Client: The target is a universal stress protein from Ruania, possibly one domain of it: MTSHVPEATDEDRTTGEETESGHTRPGRVVVGIDGSNASHEALRQSAHLARELGYDVEAIAVWTSTPVTLGGVYLDLQWDPAEDANRALDTAVGAVFPAGRPAWCKLTLREGRPAEELVEAARGAAMLVVGRRGHGGGLAALLLGSVSSACVSHAHCPVLVVPAEGQ

The starting binder is a nanobody: EVQLVESGGGLVQAGGFLRLSCELRGSTLSNYPMAWFRQAPGKEREFVAGMDLDPDYAEFVKGRFTISRDNAKSTVYLQMSSLKPEDTAIYFCARALYLSDNPWRPGKGYWGRGTQVTVSS

Computed backbone of the complex, before any changes:
């Protein structure tokens, strides 16, 4: 009797499969954000996939703790590298979602090495999306960056590599 | 210059209600996760509630406090009900970073000056 009580009859079933505790989306896309135009385009493509497939998006920026050995620069406690990464996420969201961030788009900072953190975050994801190259122009922009190359080599899910818009 | 301005603190009897407000000035960014912390005399500052897309609460306030936001006004609210003497503290608003492992860590330089809440028995 209570097991078939339609507690879920009023719930939206547009996402497909039934869940044990509520709605789950069929998958998750992880996208790496580093402030580059390529990473903004990566987020834009991820949003397109999310809309078409009903996926969640997790947009991740990665930051590294500043060691004291950078010529004593870290002694200036006015600088916080986590805030730079946080700002990269804010800028990307503003560029891709000018009307506001959708509920299916989660923003996350992770501390560590970019490729390692992205690969780990993408465990169990349907896809990892990265820009072909981060910052840097000229001839180097035609090649995979170190982060995208490492993600392609080590991810446990499909990897989509996205060039900057207009390339 | 970015500023966080808290208001709405005061003296209230146990079992009473207060609503705290935190306005973010000098910025129009409306996507930031925002959090409330509190500090009683002689104690460390502790997390109370935070909100990005969904609210999150410390266990000691669940069911009594409600966080909400009005992004058009760049303002975050903390509705406090069923107040107890142990809720007496200075309450601080902060902008949090998007950290997954420490989701309510404040960004440097984004703390308010605090507003005093005193709950008498």
């Amino acid at each position: 009797m209570t097991s078939h009580v339609p507690e879920a009859t009023d719930e939206d079933r547009t996402t497909g499969e039934e869940t044990e505790s509520g709605h789950t989306r069929p998958g998750r896309v992880v996208v790496g954000i580093d402030g580059s135009n390529a990473s903004h385009e990566a987020l834009r493509q991820s949003a397109h996939l999310a809309r078409e497939l009903g996926y969640d998006v997790e947009a991740i920026a990665v930051w590294t703790s500043t060691p004291v050995t950078l010529g004593g620069v870290y002694l200036d406690l006015q600088w916080d590298p986590a805030e730079d990464a946080n700002r990269a996420l804010d800028t990307a969201v503003g560029a891709v979602f000018p009307a506001g961030r959708p509920a299916w788009c989660k923003l996350t900072l992770r501390e560590g090495r970019p490729a390692e953190e992205l690969v780990e975050a993408a465990r169990g994801a349907a896809m990892l999306v990265v820009g072909r190259r981060g910052h840097g122009g000229g001839l180097a922009a035609l090649l995979l960056g170190s982060v995208s190359s490492a993600c392609v080599s080590h991810a446990h899910c499909p990897v989509l590599v996205v060039p900057a818009e207009g390339q | 210059e970015v500023q966080l301005v808290e208001s709405g603190g005061g003296l209230v009897q146990a079992g009473g209600f207060l609503r705290l407000s935190c306005e973010l000035r000098g910025s129009t960014l409306s996507n930031y996760p925002m959090a409330w912390f509190r500090q009683a005399p002689g104690k460390e500052r502790e997390f109370v509630a935070g909100m990005d897309l969904d609210p999150d609460y410390a266990e000691f306030v669940k069911g009594r406090f409600t966080i909400s936001r009005d992004n058009a006004k760049s303002t975050v609210y903390l509705q406090m009900s069923s107040l107890k003497p142990e809720d007496t503290a200075i309450y601080f608003c902060a902008r949090a970073l998007y950290l997954s492992d420490n989701p309510w860590r404040p960004g440097k330089g984004y703390w308010g000056r605090g507003t005093q809440v005193t709950v008498s028995s």

Where does it sit?

Consultant: Across the target's helical residues A82 to D90, strand residues W63 and L107 to L109, and loop residues including L77, D80 and R101. Numbering is sequential along each chain, not by an antibody scheme. All structures and binding outcomes here are computed, not measured. Each step changes the binder and is compared with the reference, the best design so far.

Client: L53 in CDR2 rests against target R101 and A103, and R105 in CDR3 forms a salt bridge with target D80. Does L53G+R105G reduce predicted binding?

Consultant: Yes, sharply. No reliable pose emerges, so new contacts are unknown. Glycine leaves no side chain for packing or charge pairing, and either loss could matter.

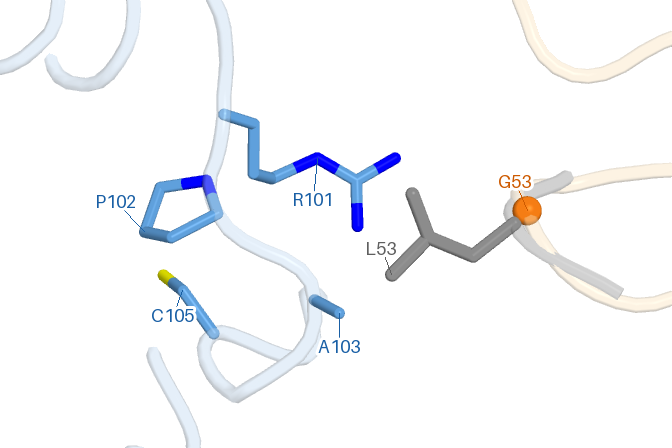
L53G, overlaid on the reference pose near target R101 and A103, with the old side chain gray, the new residue orange and the target blue. Throughout, dashed lines are the polar contacts of just the one model drawn; the discussion ignores those that don't recur across predictions.

Client: In CDR3, L97 touches target N86. K108 lies against target L77 and Q78, hydrogen bonding to L77's backbone and, through its own backbone, to E83. What's the outcome of L97Y+K108R?

Consultant: A predicted reduction, with the placement uncertain. Arginine keeps the charge, but both replacements are bulkier and may fit poorly.

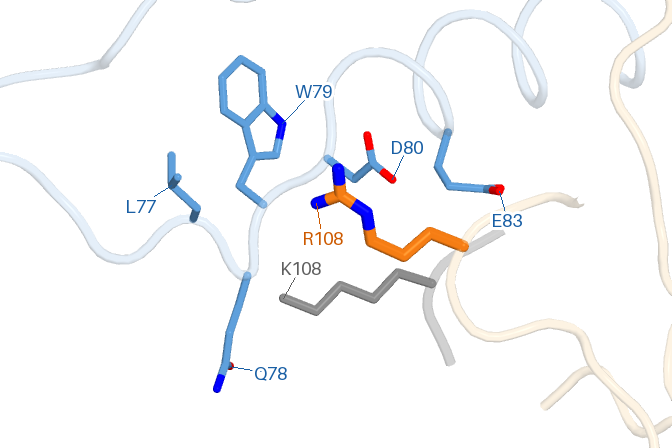
K108R beside target L77, Q78 and E83.

Client: D52 in CDR2 forms a salt bridge with target R101. Does binding survive D52W+L97H intact?

Consultant: No, it is predicted to weaken greatly, without a dependable pose. Tryptophan cannot pair with R101's charge, and histidine is more polar than the leucine beside target N86.

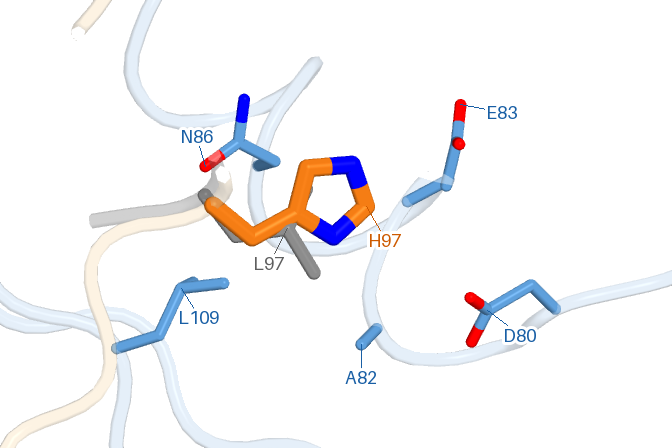
L97H, overlaid on the reference pose near target A82, E83 and N86.

Client: Y32 in CDR1 leans on target D90. In which direction does Y32F+D52T push binding?

Consultant: Downward, in the prediction, with no clear pose. Phenylalanine only lacks the hydroxyl, so the lost charge opposite target R101 is a plausible cause, though not an isolated one.

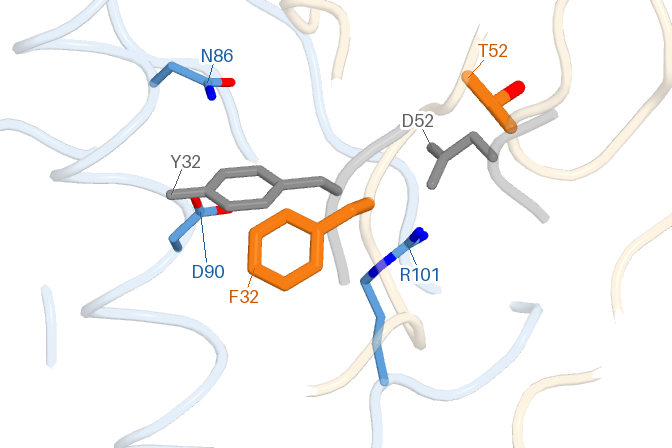
Y32F+D52T with target N86, D90 and R101.

Client: Would you keep or drop Y32D+L97P, at the contacts with target D90 and N86?

Consultant: Drop it; predicted binding suffers badly and the placement is unresolved. Aspartate could repel D90, and proline may distort CDR3.

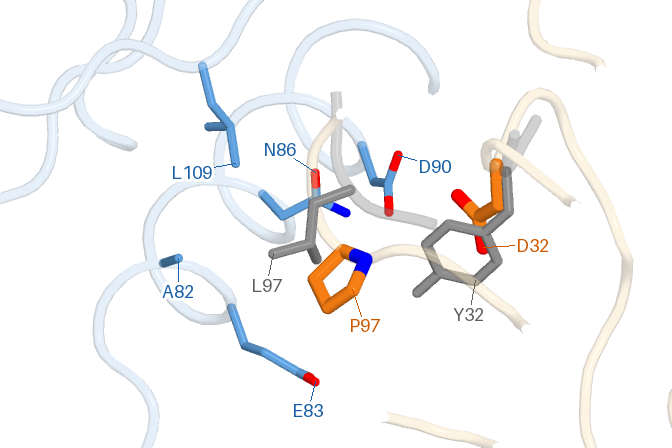
Y32D+L97P, overlaid on the reference pose near target N86 and D90.

Client: Y98 in CDR3 nestles among target N86, L89, D90, L107 and T108, hydrogen bonding to N86, D90 and, backbone to backbone, L109. Would D52N+Y98T, which also alters the R101 partner, help or hurt?

Consultant: Hurt, heavily, by prediction, leaving no trustworthy pose. Threonine probably cannot fill the ring's space, and asparagine has aspartate's shape without its charge.

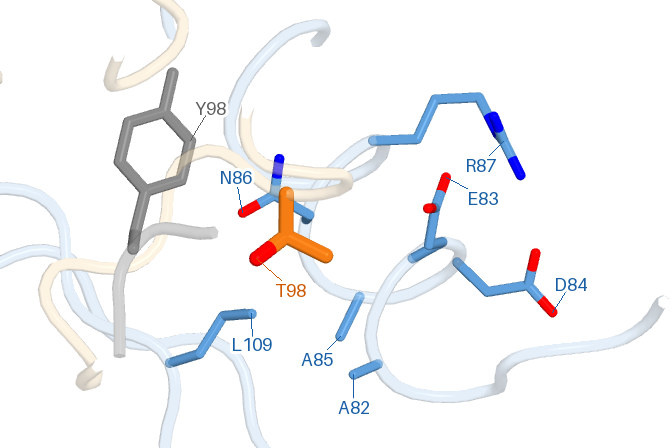
Y98T, overlaid on the reference pose near target N86 and L109.

Client: S100 in CDR3 only grazes target T108 and L109. Does D52T+S100D reduce binding?

Consultant: Yes, the predicted loss is large and the pose uncertain. Besides giving up the R101 salt bridge, this may put an unpaired charge against the target's strand.

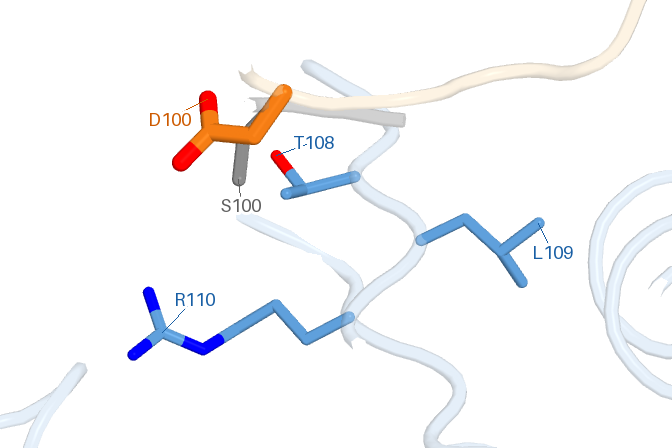
S100D beside target T108, L109 and R110.

Client: N31 in CDR1 contacts target V93. What comes of N31R+L97V?

Consultant: A large predicted reduction, with no settled placement. Arginine might be repelled by nearby target R101, and the shorter valine may not reach target N86.

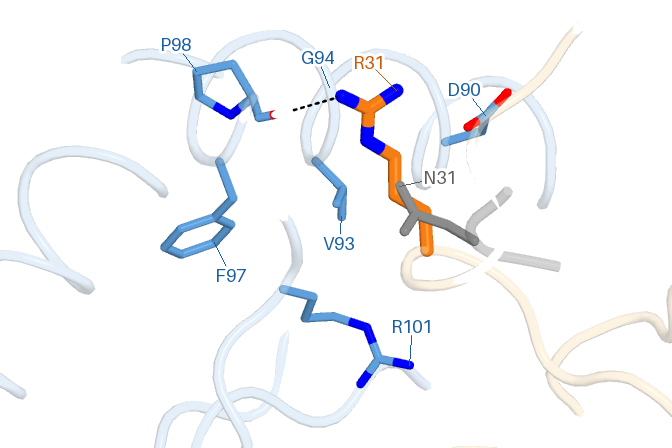
N31R near target D90, V93 and R101.

Client: R95 in CDR3 forms a salt bridge with target E83, which binder K108 also contacts. Does binding come through R95N+K108F intact?

Consultant: No, it is expected to weaken severely, and the pose is unreliable. Removing two positive charges beside an acidic stretch of the target is a likely reason.

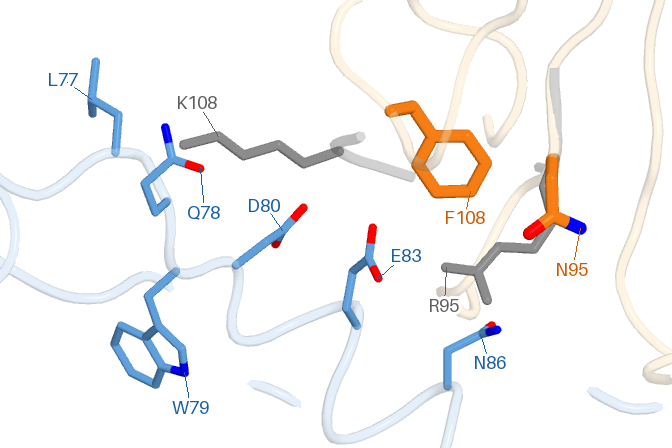
R95N+K108F, overlaid on the reference pose near target L77, D80 and E83.

Client: L99 in CDR3 sits against target L109, next to Y98 and its many contacts. Which way does Y98I+L99T push binding?

Consultant: Far downward, as modelled, with no convincing pose. Isoleucine lacks tyrosine's ring and hydroxyl, while threonine offers L109 less hydrophobic surface.

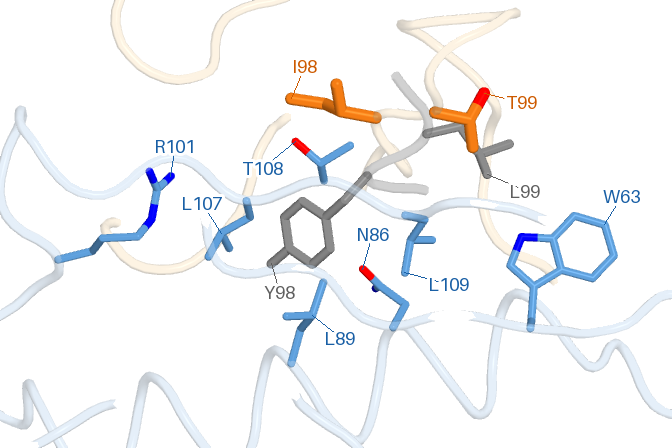
Y98I+L99T with target W63, N86, L89 and L109.

Client: Keep or drop D52S+L99A, at the contacts with target R101 and L109?

Consultant: Drop it; computed binding suffers and the placement is doubtful. Serine removes the charge and alanine most of the packing surface, so either could be responsible.

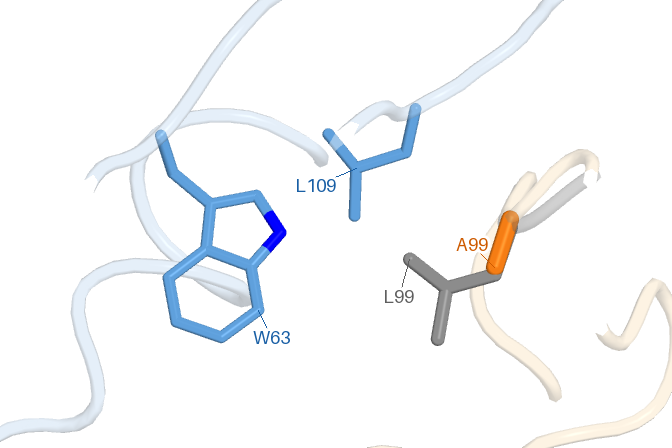
L99A near target W63 and L109.

Client: Would Y32N+D52E, facing target D90 and R101, help or hurt the interaction?

Consultant: Help, the prediction says, making this the reference. E52 keeps the salt bridge with R101, N32 only brushes D90, and binder K108 loses its hydrogen bond to target L77. Glutamate's extra reach may suit the bridge, but the contacts don't explain the gain or separate the two changes.

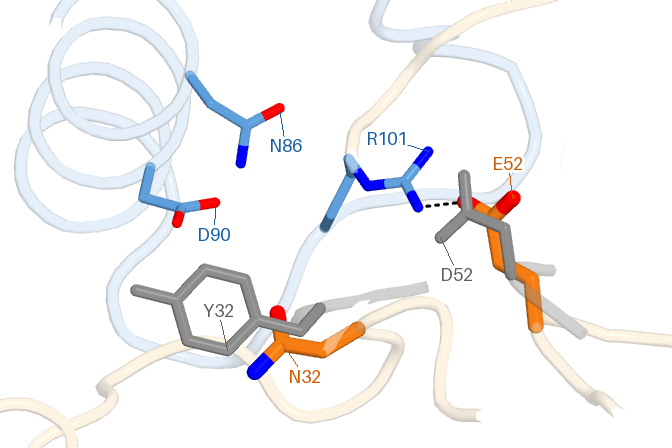
Y32N+D52E with target N86, D90 and R101.

Client: L29 in CDR1 has no consistent target contact, and L99 touches target L109. Does L29G+L99F reduce binding?

Consultant: No, predicted binding increases, and both changes carry into the new reference. The pose shifts: F99 meets target W63, A82 and L109, and binder L97 gains contact with A82. The larger ring probably covers this hydrophobic patch better. G29 makes no lasting contact, though it could affect the loop's shape.

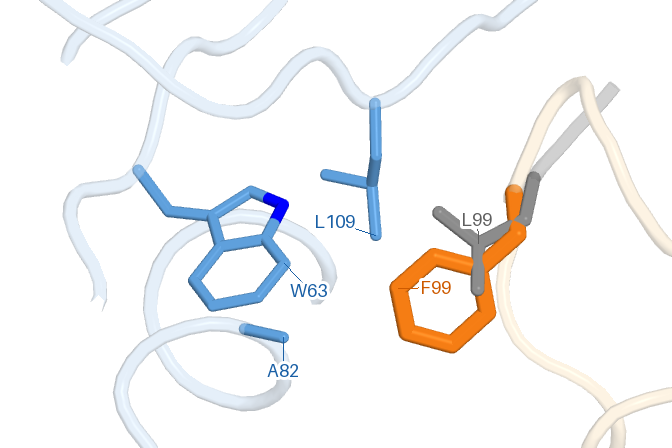
L99F with target W63, A82 and L109.

Client: E52 pairs with target R101, and F99 spans that patch. What's the outcome of E52D+F99L?

Consultant: A steep predicted reduction. The pose shifts, L99 touches only target L109, and binder L97 loses A82. D52 still bridges to R101. Binder N31 gains a hydrogen bond to R101's backbone and binder R105 a salt bridge with target D80, apparently without compensating. This supports the ring's value, although position 52 changes too.

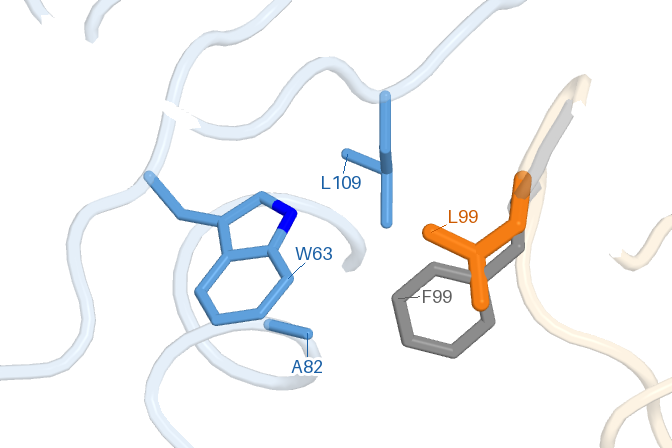
F99L with target W63, A82 and L109.

Client: L97 now contacts target A82, E83, N86 and L109, and Y98 still links the target's helix and strand. Does binding survive L97K+Y98H intact?

Consultant: No, it weakens greatly in the prediction, with no reliable pose. Lysine brings charge to a partly hydrophobic spot, and histidine probably cannot match tyrosine's reach.

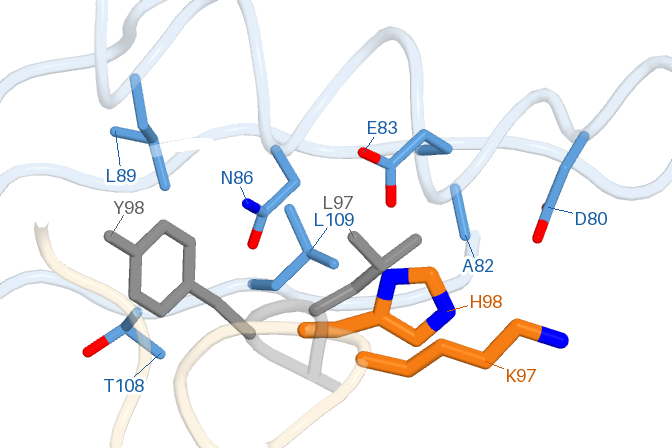
L97K+Y98H near target A82, N86, L89 and L109.

Client: Which design is best overall?

Consultant: The one carrying L29G+Y32N+D52E+L99F. It is predicted to bind far better than the start, with moderate confidence in its interface: EVQLVESGGGLVQAGGFLRLSCELRGSTGSNNPMAWFRQAPGKEREFVAGMELDPDYAEFVKGRFTISRDNAKSTVYLQMSSLKPEDTAIYFCARALYFSDNPWRPGKGYWGRGTQVTVSS

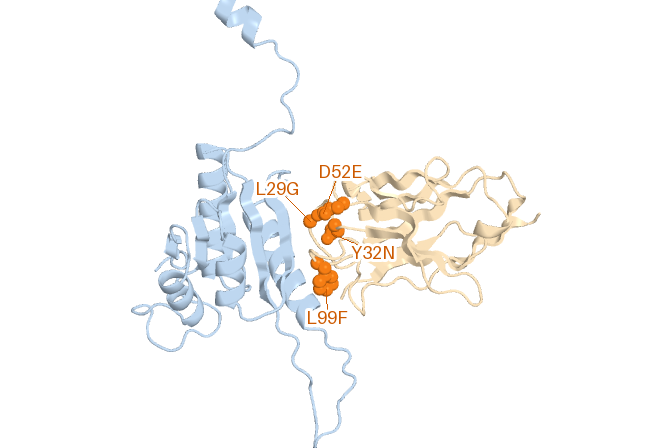
The final complex, with the target pale blue, the binder pale orange and side chains that differ from the start as orange spheres.

Client: What does this target want from a binder?

Consultant: The predictions favor a hydrophobic CDR3 core: leucine at 97 against the target's helix, tyrosine at 98 packing and hydrogen bonding between helix and strand, and phenylalanine at 99 over target W63, A82 and L109. Around it, they favor an acid at 52 for target R101, glutamate in the best design. That design also keeps R95, now paired with target D90, while binder K108 and G109 hold target E83 through backbone hydrogen bonds and binder Y110 rests against it.

They disfavor neutralizing 52, replacing L97 or Y98 with the residues tried, shrinking 99, and stripping CDR3's positive charges. Because every change comes paired with another, each single-position preference remains an inference.